Client: The target is archaeal large ribosomal subunit protein uL6: MKDLSLEIEIPEKTQAVIEKGIVLIKGPKGELKRKLVDPKIKIEVKDNKIGISSKEAKRNYKRVIGTFRAHINNMIHGVNQGYTYKLKVCSGHFPMSVKLEGKKLVIKNFLGEKIPREAKILDNVKVELQGDLIILEGLDRETVGQTAGNIELATRITNRDRRIFQDGIYIIDKSEGVAK

The starting minibinder is: SEELEREFYRRMDEIWQEYMRKMEELERDFYEENADDPSDEAVEEFEDERIEINLEYLDNMRRLIAEYQAAQ

The two are predicted to dock like this:
């Protein structure tokens, strides 16, 4: 009966609170919550560390502990450094217009199309438009990354029938922050 | 010249086809390896590889366009 455990150091200016499977991480840039619950997995805060443990050394619990560790590490990084994705707006013959309208990015004149394309901006993702550059920022890696994916997919050409177009919106950079 | 323009579009198509090939291969390989439950690390590597392919494509297009602008 081997136990499995991992520990995560809580950095300076960061606080972790765990209540009934809800992990709250607070840092200089804000706070994040995530529900990390599994009947066999225990998460606790002790001695300025977050411990993730299981009573059983099964392969599926190793995977779950690793997943929880990754989520918590991403949350810690998010509230301290944040996450950034950069996308480049590329257009040739048809100058593309990109505009933020509430919770969506509206893309007009893509390949001359009269009906605008749209991409959903997930909650708590900050969008900055700098010429042909779109900068997404947020604390939650998953929401920022998904928003970047939504934007790139909005101009994806799935039926290749053009010989000369490079038009689209492409993810060209992202911050890792945790692993340099 | 008409010949320069024809070569320009031919090379654009080659760059686009290579981009599509690399992207399709990356996507196929990722979903074959991770169909059930991709780890965060697998998703991170996939995103890094997508970005590298995007950057290579955009750089190749930028260079081609600059070559033909200089040749006019």
């Amino acid at each position: 009966m081997k136990d499995l455990s991992l520990e995560i150091e809580i950095p300076e200016k960061t606080q972790a609170v765990i209540e009934k499977g809800i992990v709250l991480i607070k840092g200089p840039k804000g706070e994040l919550k995530r529900k990390l619950v599994d009947p066999k997995i225990k998460i606790e805060v002790k001695d300025n560390k977050i411990g993730i443990s299981s009573k059983e050394a099964k392969r599926n619990y190793k995977r779950v502990i690793g997943t929880f560790r990754a989520h918590i590490n991403n949350m810690i990084h998010g509230v301290n450094q944040g996450y950034t994705y950069k996308l480049k707006v590329c257009s040739g013959h048809f100058p593309m217009s990109v505009k933020l309208e509430g919770k969506k990015l509206v893309i007009k004149n893509f390949l001359g199309e009269k009906i605008p394309r749209e991409a959903k901006i997930l909650d708590n993702v900050k969008v900055e438009l700098q010429g042909d550059l779109i900068i997404l920022e947020g604390l939650d890696r998953e929401t920022v990354g998904q928003t970047a994916g939504n934007i790139e997919l909005a101009t994806r050409i799935t039926n290749r029938d053009r010989r000369i177009f490079q038009d689209g919106i492409y993810i060209i950079d992202k911050s890792e922050g945790v692993a340099k | 010249s008409e010949e320069l323009e024809r070569e320009f579009y031919r090379r654009m198509d080659e760059i686009w086809q290579e981009y599509m090939r690399k992207m399709e291969e990356l996507e196929r390989d990722f979903y074959e390896e991770n169909a059930d439950d991709p780890s965060d690390e697998a998703v991170e590597e996939f995103e890094d590889e997508r970005i590298e392919i995007n950057l290579e494509y955009l750089d190749n297009m930028r260079r081609l366009i600059a070559e033909y602008q200089a040749a006019q």

Consultant: Every structure and outcome here is a prediction, with no experimental measurement behind it.

Client: Is complex formation favoured or disfavoured by E27W+Y57E in the binder?

Consultant: Disfavoured, by prediction, so the start remains the working design. Binder E27 originally forms a salt bridge with target R156, while Y57 rests against target Q166 and Y170. The variant cannot be placed reliably; losing either the charge pair or the aromatic packing could be responsible.

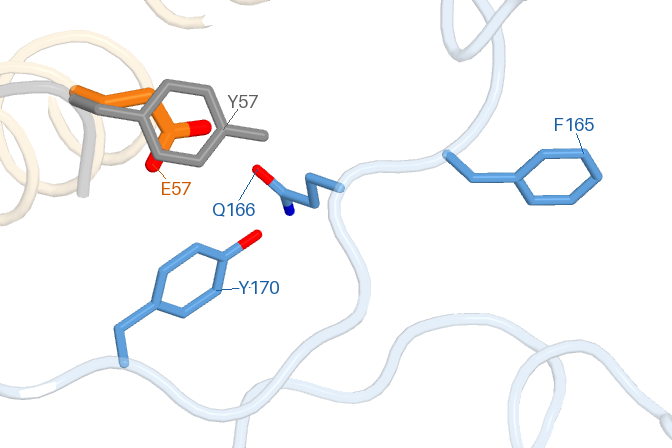
Y57E beside target F165, Q166 and Y170, with the old side chain gray, the new one orange and target residues blue. In every panel, a dashed line is a polar contact in that particular model; the text counts only contacts that most of the models share.

Client: Would you expect D13N+I51V+Y57W to loosen the binder's hold?

Consultant: Yes, the predicted hold loosens greatly, and no dependable pose emerges. Beforehand, binder D13 meets target R163, and I51, on the second helix, lies along the target strand from I171 to K174. Valine may underfill that site, or tryptophan may crowd position 57, but their effects aren't separated.

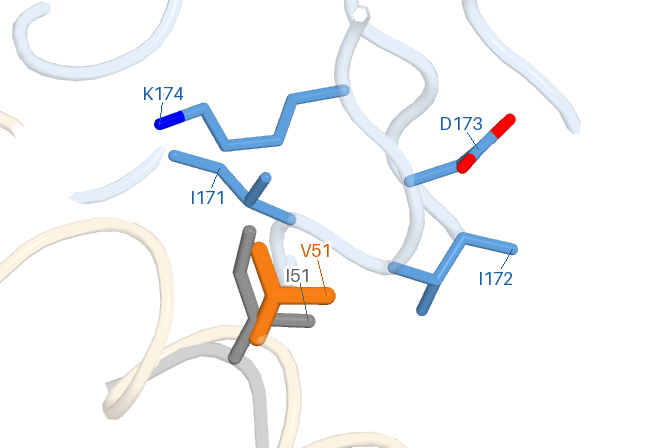
I51V beside target I171, I172, D173 and K174.

Client: What does W16H+D40L do to affinity?

Consultant: It raises predicted affinity, and this becomes the working design. Binder D40 sits against target A70, close to the similarly negative E142. Leucine removes that like-charge pairing and touches both A70 and H71 on the target helix. At binder position 16, glancing contacts shift from target R162 and Y170 to I157 and F165. Relief of repulsion is plausible, though either mutation could contribute.

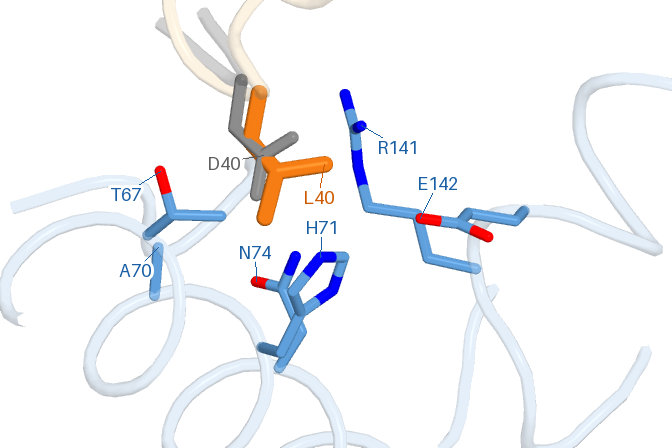
D40L among target T67, A70, H71, N74, R141 and E142.

Client: Does D13E+H16W+Q17Y leave binding intact?

Consultant: No, it impairs modelled binding. Binder E13 gains a salt bridge to target R162, W16 skims the same residues as histidine, and Y17 loses glutamine's faint contact with target R160. These contacts don't readily explain the decline, but a new salt bridge evidently guarantees nothing.

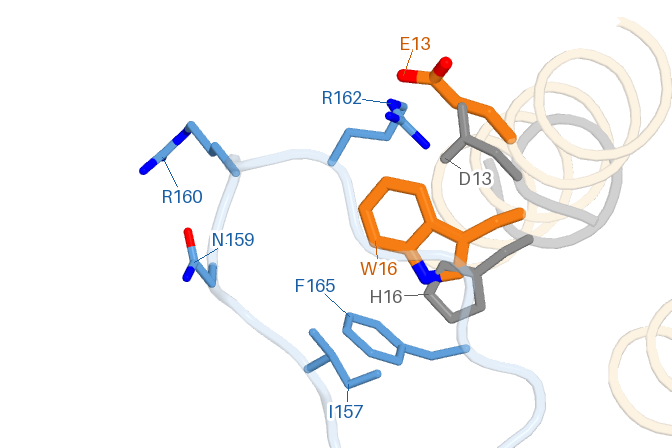
H16W and D13E near target I157, N159, R160, R162 and F165.

Client: E44P+Y57L: good idea or bad idea for binding?

Consultant: Neither, really. Predicted binding holds about steady, and the working design stays. Proline still touches target R141 but gives up E44's salt bridges to target R141 and K174 and its hydrogen bond to the G177 backbone. Binder L57 keeps only target Y170, and E27's bridge also disappears. Why such losses cost so little is unclear.

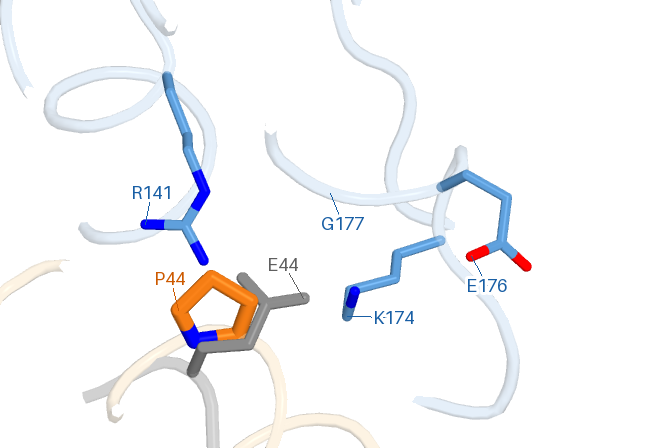
E44P beside target R141, K174, E176 and G177.

Client: For Y57F, which way does binding move, if at all?

Consultant: Upward: computed binding improves, and F57 joins the working design. Removing the hydroxyl sacrifices a hydrogen bond to the target's F165 backbone, and contact with Q166 lapses too. The ring stays against target Y170, while binder Y9 now reaches target F165. I infer that aromatic packing matters more here than the hydroxyl, which is costly to strip of water.

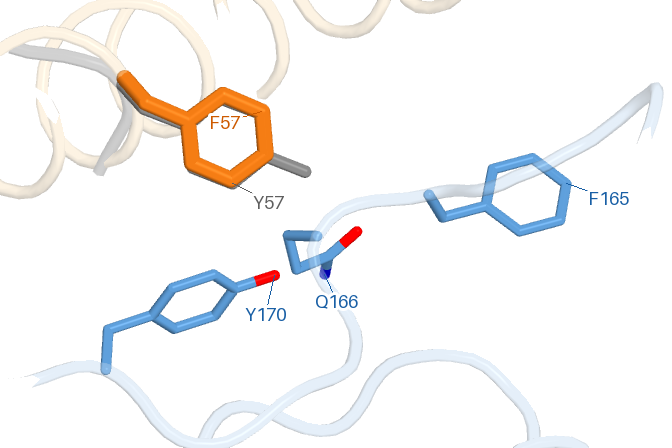
Y57F beside target F165, Q166 and Y170.

Client: Does H16W alone favour or disfavour the complex?

Consultant: It disfavours the predicted complex, so histidine stays. Binder H16 now nestles against target I164, whereas tryptophan only grazes target R162 and Y170. Binder M20 also loses target R156, and binder R50 loses target I171. The larger ring may disturb how the helices seat, consistent with both earlier designs that change position 16.

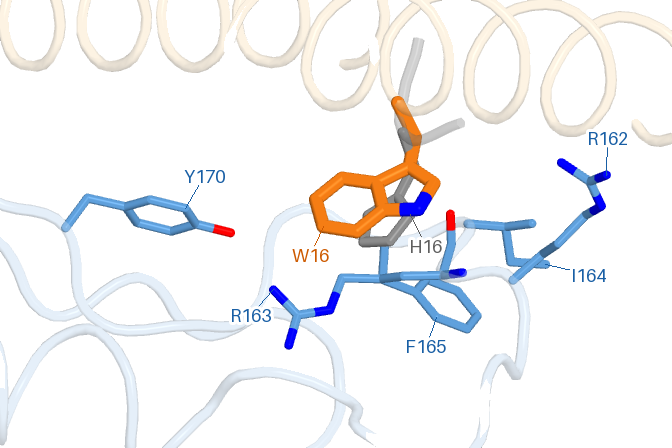
H16W near target R162, R163, I164, F165 and Y170.

Client: Should S39T+E52A loosen the hold?

Consultant: No, the expected hold is essentially unchanged, and neither mutation is kept. Binder S39, in a loop, has no lasting target contact, and threonine merely brushes target R63. Binder position 52 has no regular partner as glutamate or alanine. Both seem peripheral.

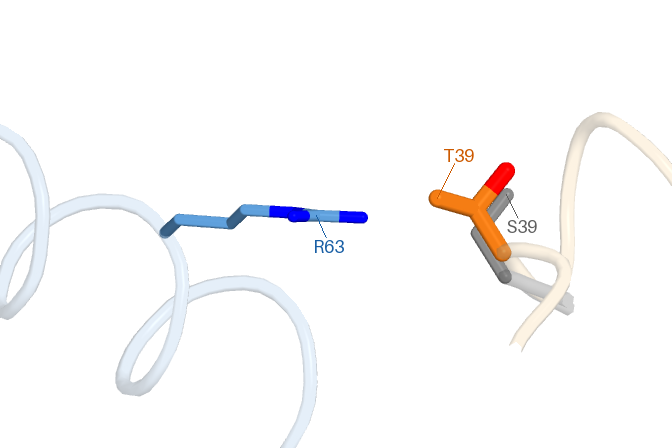
S39T near target R63.

Client: What happens to affinity with L55W+F57I+M61Q?

Consultant: Predicted affinity falls sharply. Binder W55 keeps leucine's contact with target I172 and adds a backbone hydrogen bond, and Q61 still meets target Q166. However, I57 scarcely reaches target Y170, and binder Y9, H16 and R50 lose packing. Branched isoleucine may cover Y170 less well than leucine or phenylalanine, though no mutation is isolated.

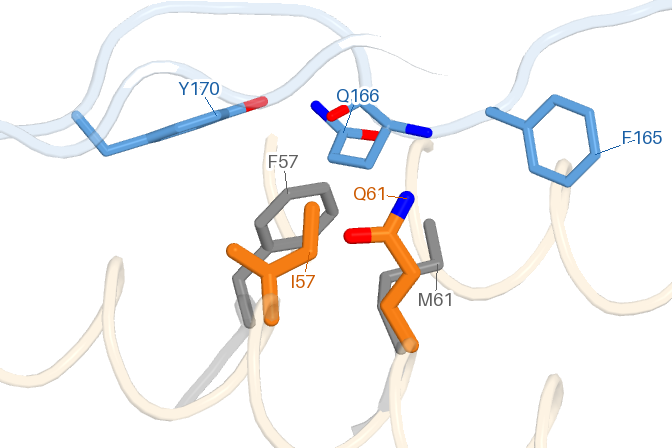
M61Q and F57I beside target F165, Q166 and Y170.

Client: Is binding left intact by L40H+I51Y?

Consultant: No, predicted binding suffers badly, with no trustworthy pose. In the working design, L40 covers target A70 and H71, and I51 fits against the target strand. Histidine adds polarity and tyrosine adds bulk. Alongside the design containing I51V, this suggests a size preference at 51, but both carry other mutations.

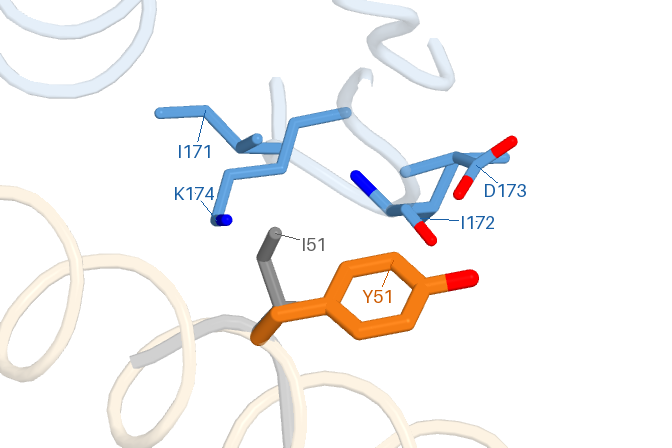
I51Y, overlaid on the working design's pose, beside target I171, I172, D173 and K174.

Client: E27P+V43T+D48L: good or bad for binding?

Consultant: Bad; computed binding drops steeply, and the variant's placement is uncertain. Binder E27 and D48 normally pair with target R156 and K174, while V43 lightly touches target R141. Both acids are removed, and proline can also distort the first helix. Any of these could matter.

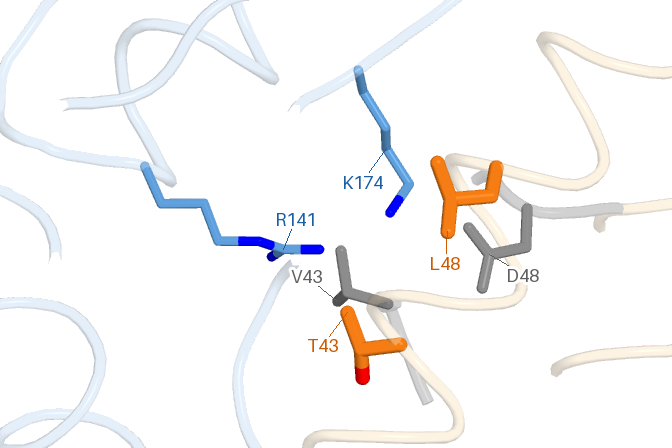
V43T and D48L, overlaid on the working design's pose, near target R141 and K174.

Client: For E27W alone, what is the direction of any change?

Consultant: Downward: predicted binding deteriorates greatly. The salt bridge to target R156 goes, and tryptophan finds no stable partner. Binder M20 and R50 also lose their packing against target R156 and I171, respectively. An acid seems to suit this spot, although the bridge vanishes harmlessly in E44P+Y57L, so the wider disturbance may count too.

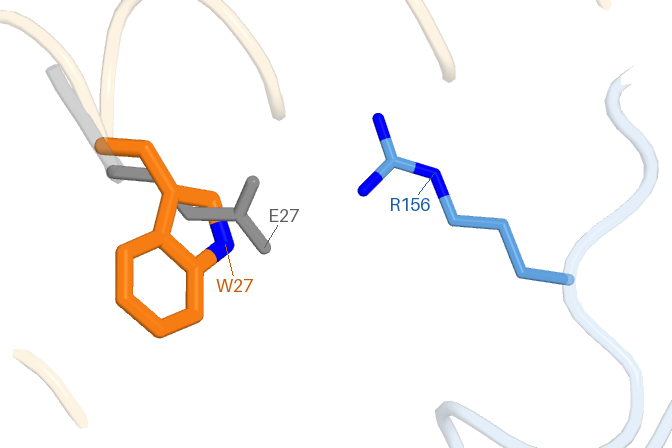
E27W near target R156.

Client: Is complex formation favoured or disfavoured by N54D?

Consultant: Strongly disfavoured in the prediction, which yields no convincing pose. Binder N54 lies against target Y170 and hydrogen-bonds to target E152 and the I171 backbone. Aspartate has nearly the same shape, but lacks the amide's hydrogen-bond donor and would put negative charge beside E152. That probably explains why so small a mutation costs so much.

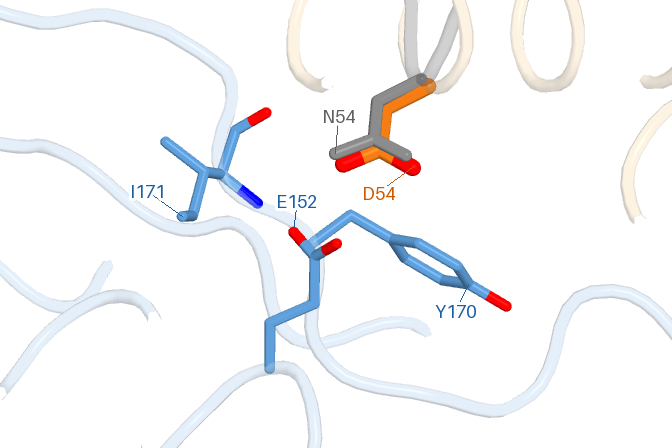
N54D, overlaid on the working design's pose, beside target E152, Y170 and I171.

Client: Would you expect E24D+E44Q+I65S to loosen the hold?

Consultant: Yes, the modelled hold loosens a great deal. Binder Q44 touches target R141 but lacks glutamate's salt bridges and backbone hydrogen bond. Binder S65 loses a slight contact with target Q166, position 24 remains unengaged, and R50 slips off target I171. Since the design containing E44P tolerates losing the same bonds, I can't simply blame position 44.

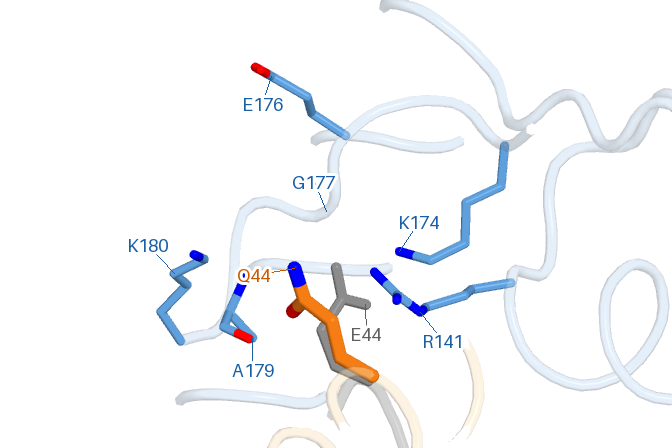
E44Q among target R141, K174, E176, G177, A179 and K180.

Client: What does M12S+R50M+M61L do to affinity?

Consultant: It reduces expected affinity severely. Serine loses binder M12's packing against target F165. Binder M50 still meets target I171 and avoids arginine's like-charge approach to target R156, but forfeits the salt bridge with target E152. L61 retains target Q166, while binder M20 loses R156. The missing bridge and lost nonpolar contact are both plausible causes.

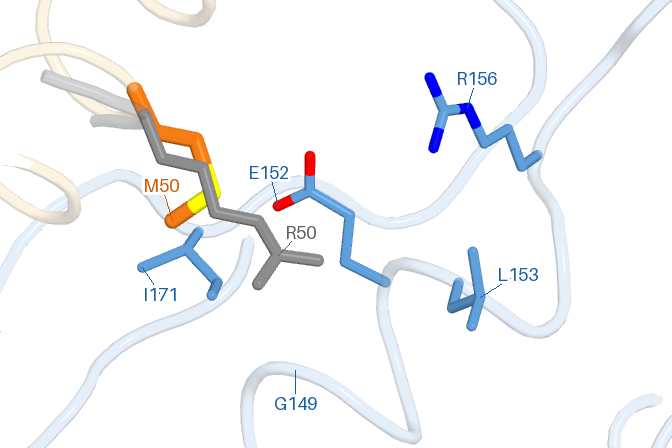
R50M among target G149, E152, L153, R156 and I171.

Client: Does F8L+L40P+E67D leave binding intact?

Consultant: Yes, and predicted binding improves, so all three enter the working design. Binder P40 covers target A70 and H71 as leucine does, while positions 8 and 67 have no persistent target contact before or after. Binder R50 no longer sits close to the positive target R156. Proline often suits the start of a helix, as here, but the contacts don't establish which mutation helps.

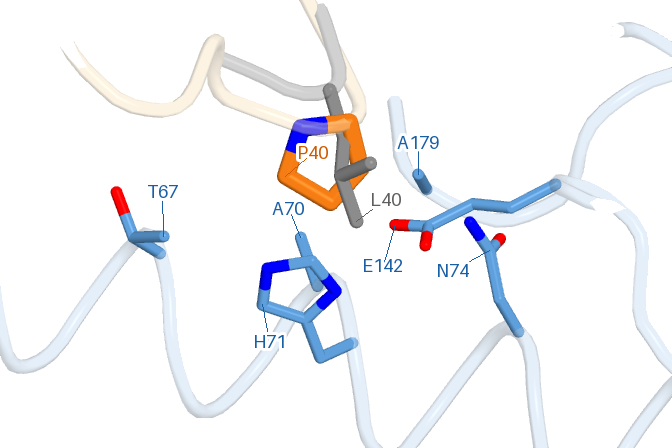
L40P among target T67, A70, H71, N74, E142 and A179.

Client: Which design comes out best overall?

Consultant: The one carrying F8L+W16H+D40P+Y57F+E67D, predicted to bind far better than the start: SEELERELYRRMDEIHQEYMRKMEELERDFYEENADDPSPEAVEEFEDERIEINLEFLDNMRRLIADYQAAQ

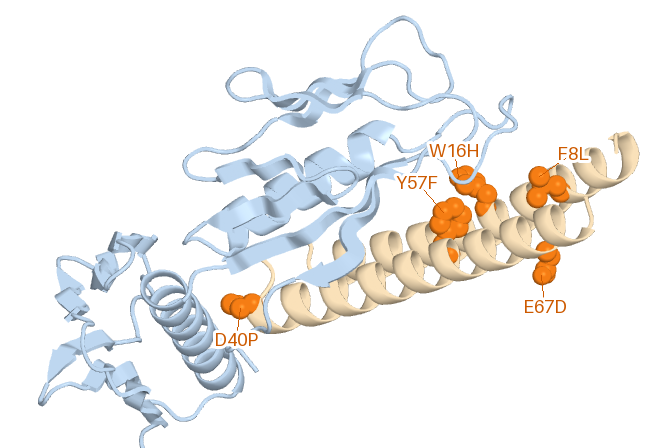
The final complex, with the target pale blue, the binder pale orange and side chains differing from the start as orange spheres.

Client: What does this target want from a binder?

Consultant: The predictions favour a second helix laid along the target strand from Y170 to K174. Binder I51, L55 and L58 supply aliphatic packing, F57 puts an aromatic ring against target Y170, and N54 offers an amide to target E152 and the I171 backbone.

Complementary charges surround that core: binder E27 with target R156, binder R50 with target E152, and binder E44, E47 and D48 with the target's R141 and K174 patch, though E44 appears replaceable in one combination. On the first helix, M12, Y19 and M20 cover target F165, Y170 and R156. Proline or leucine at binder position 40 appears in improved designs, always with other mutations.

Single mutations argue against aspartate at 54 and tryptophan at 16 or 27, and for phenylalanine over tyrosine at 57. Combined mutations suggest, less firmly, avoiding a resized I51 or an acid facing target E142.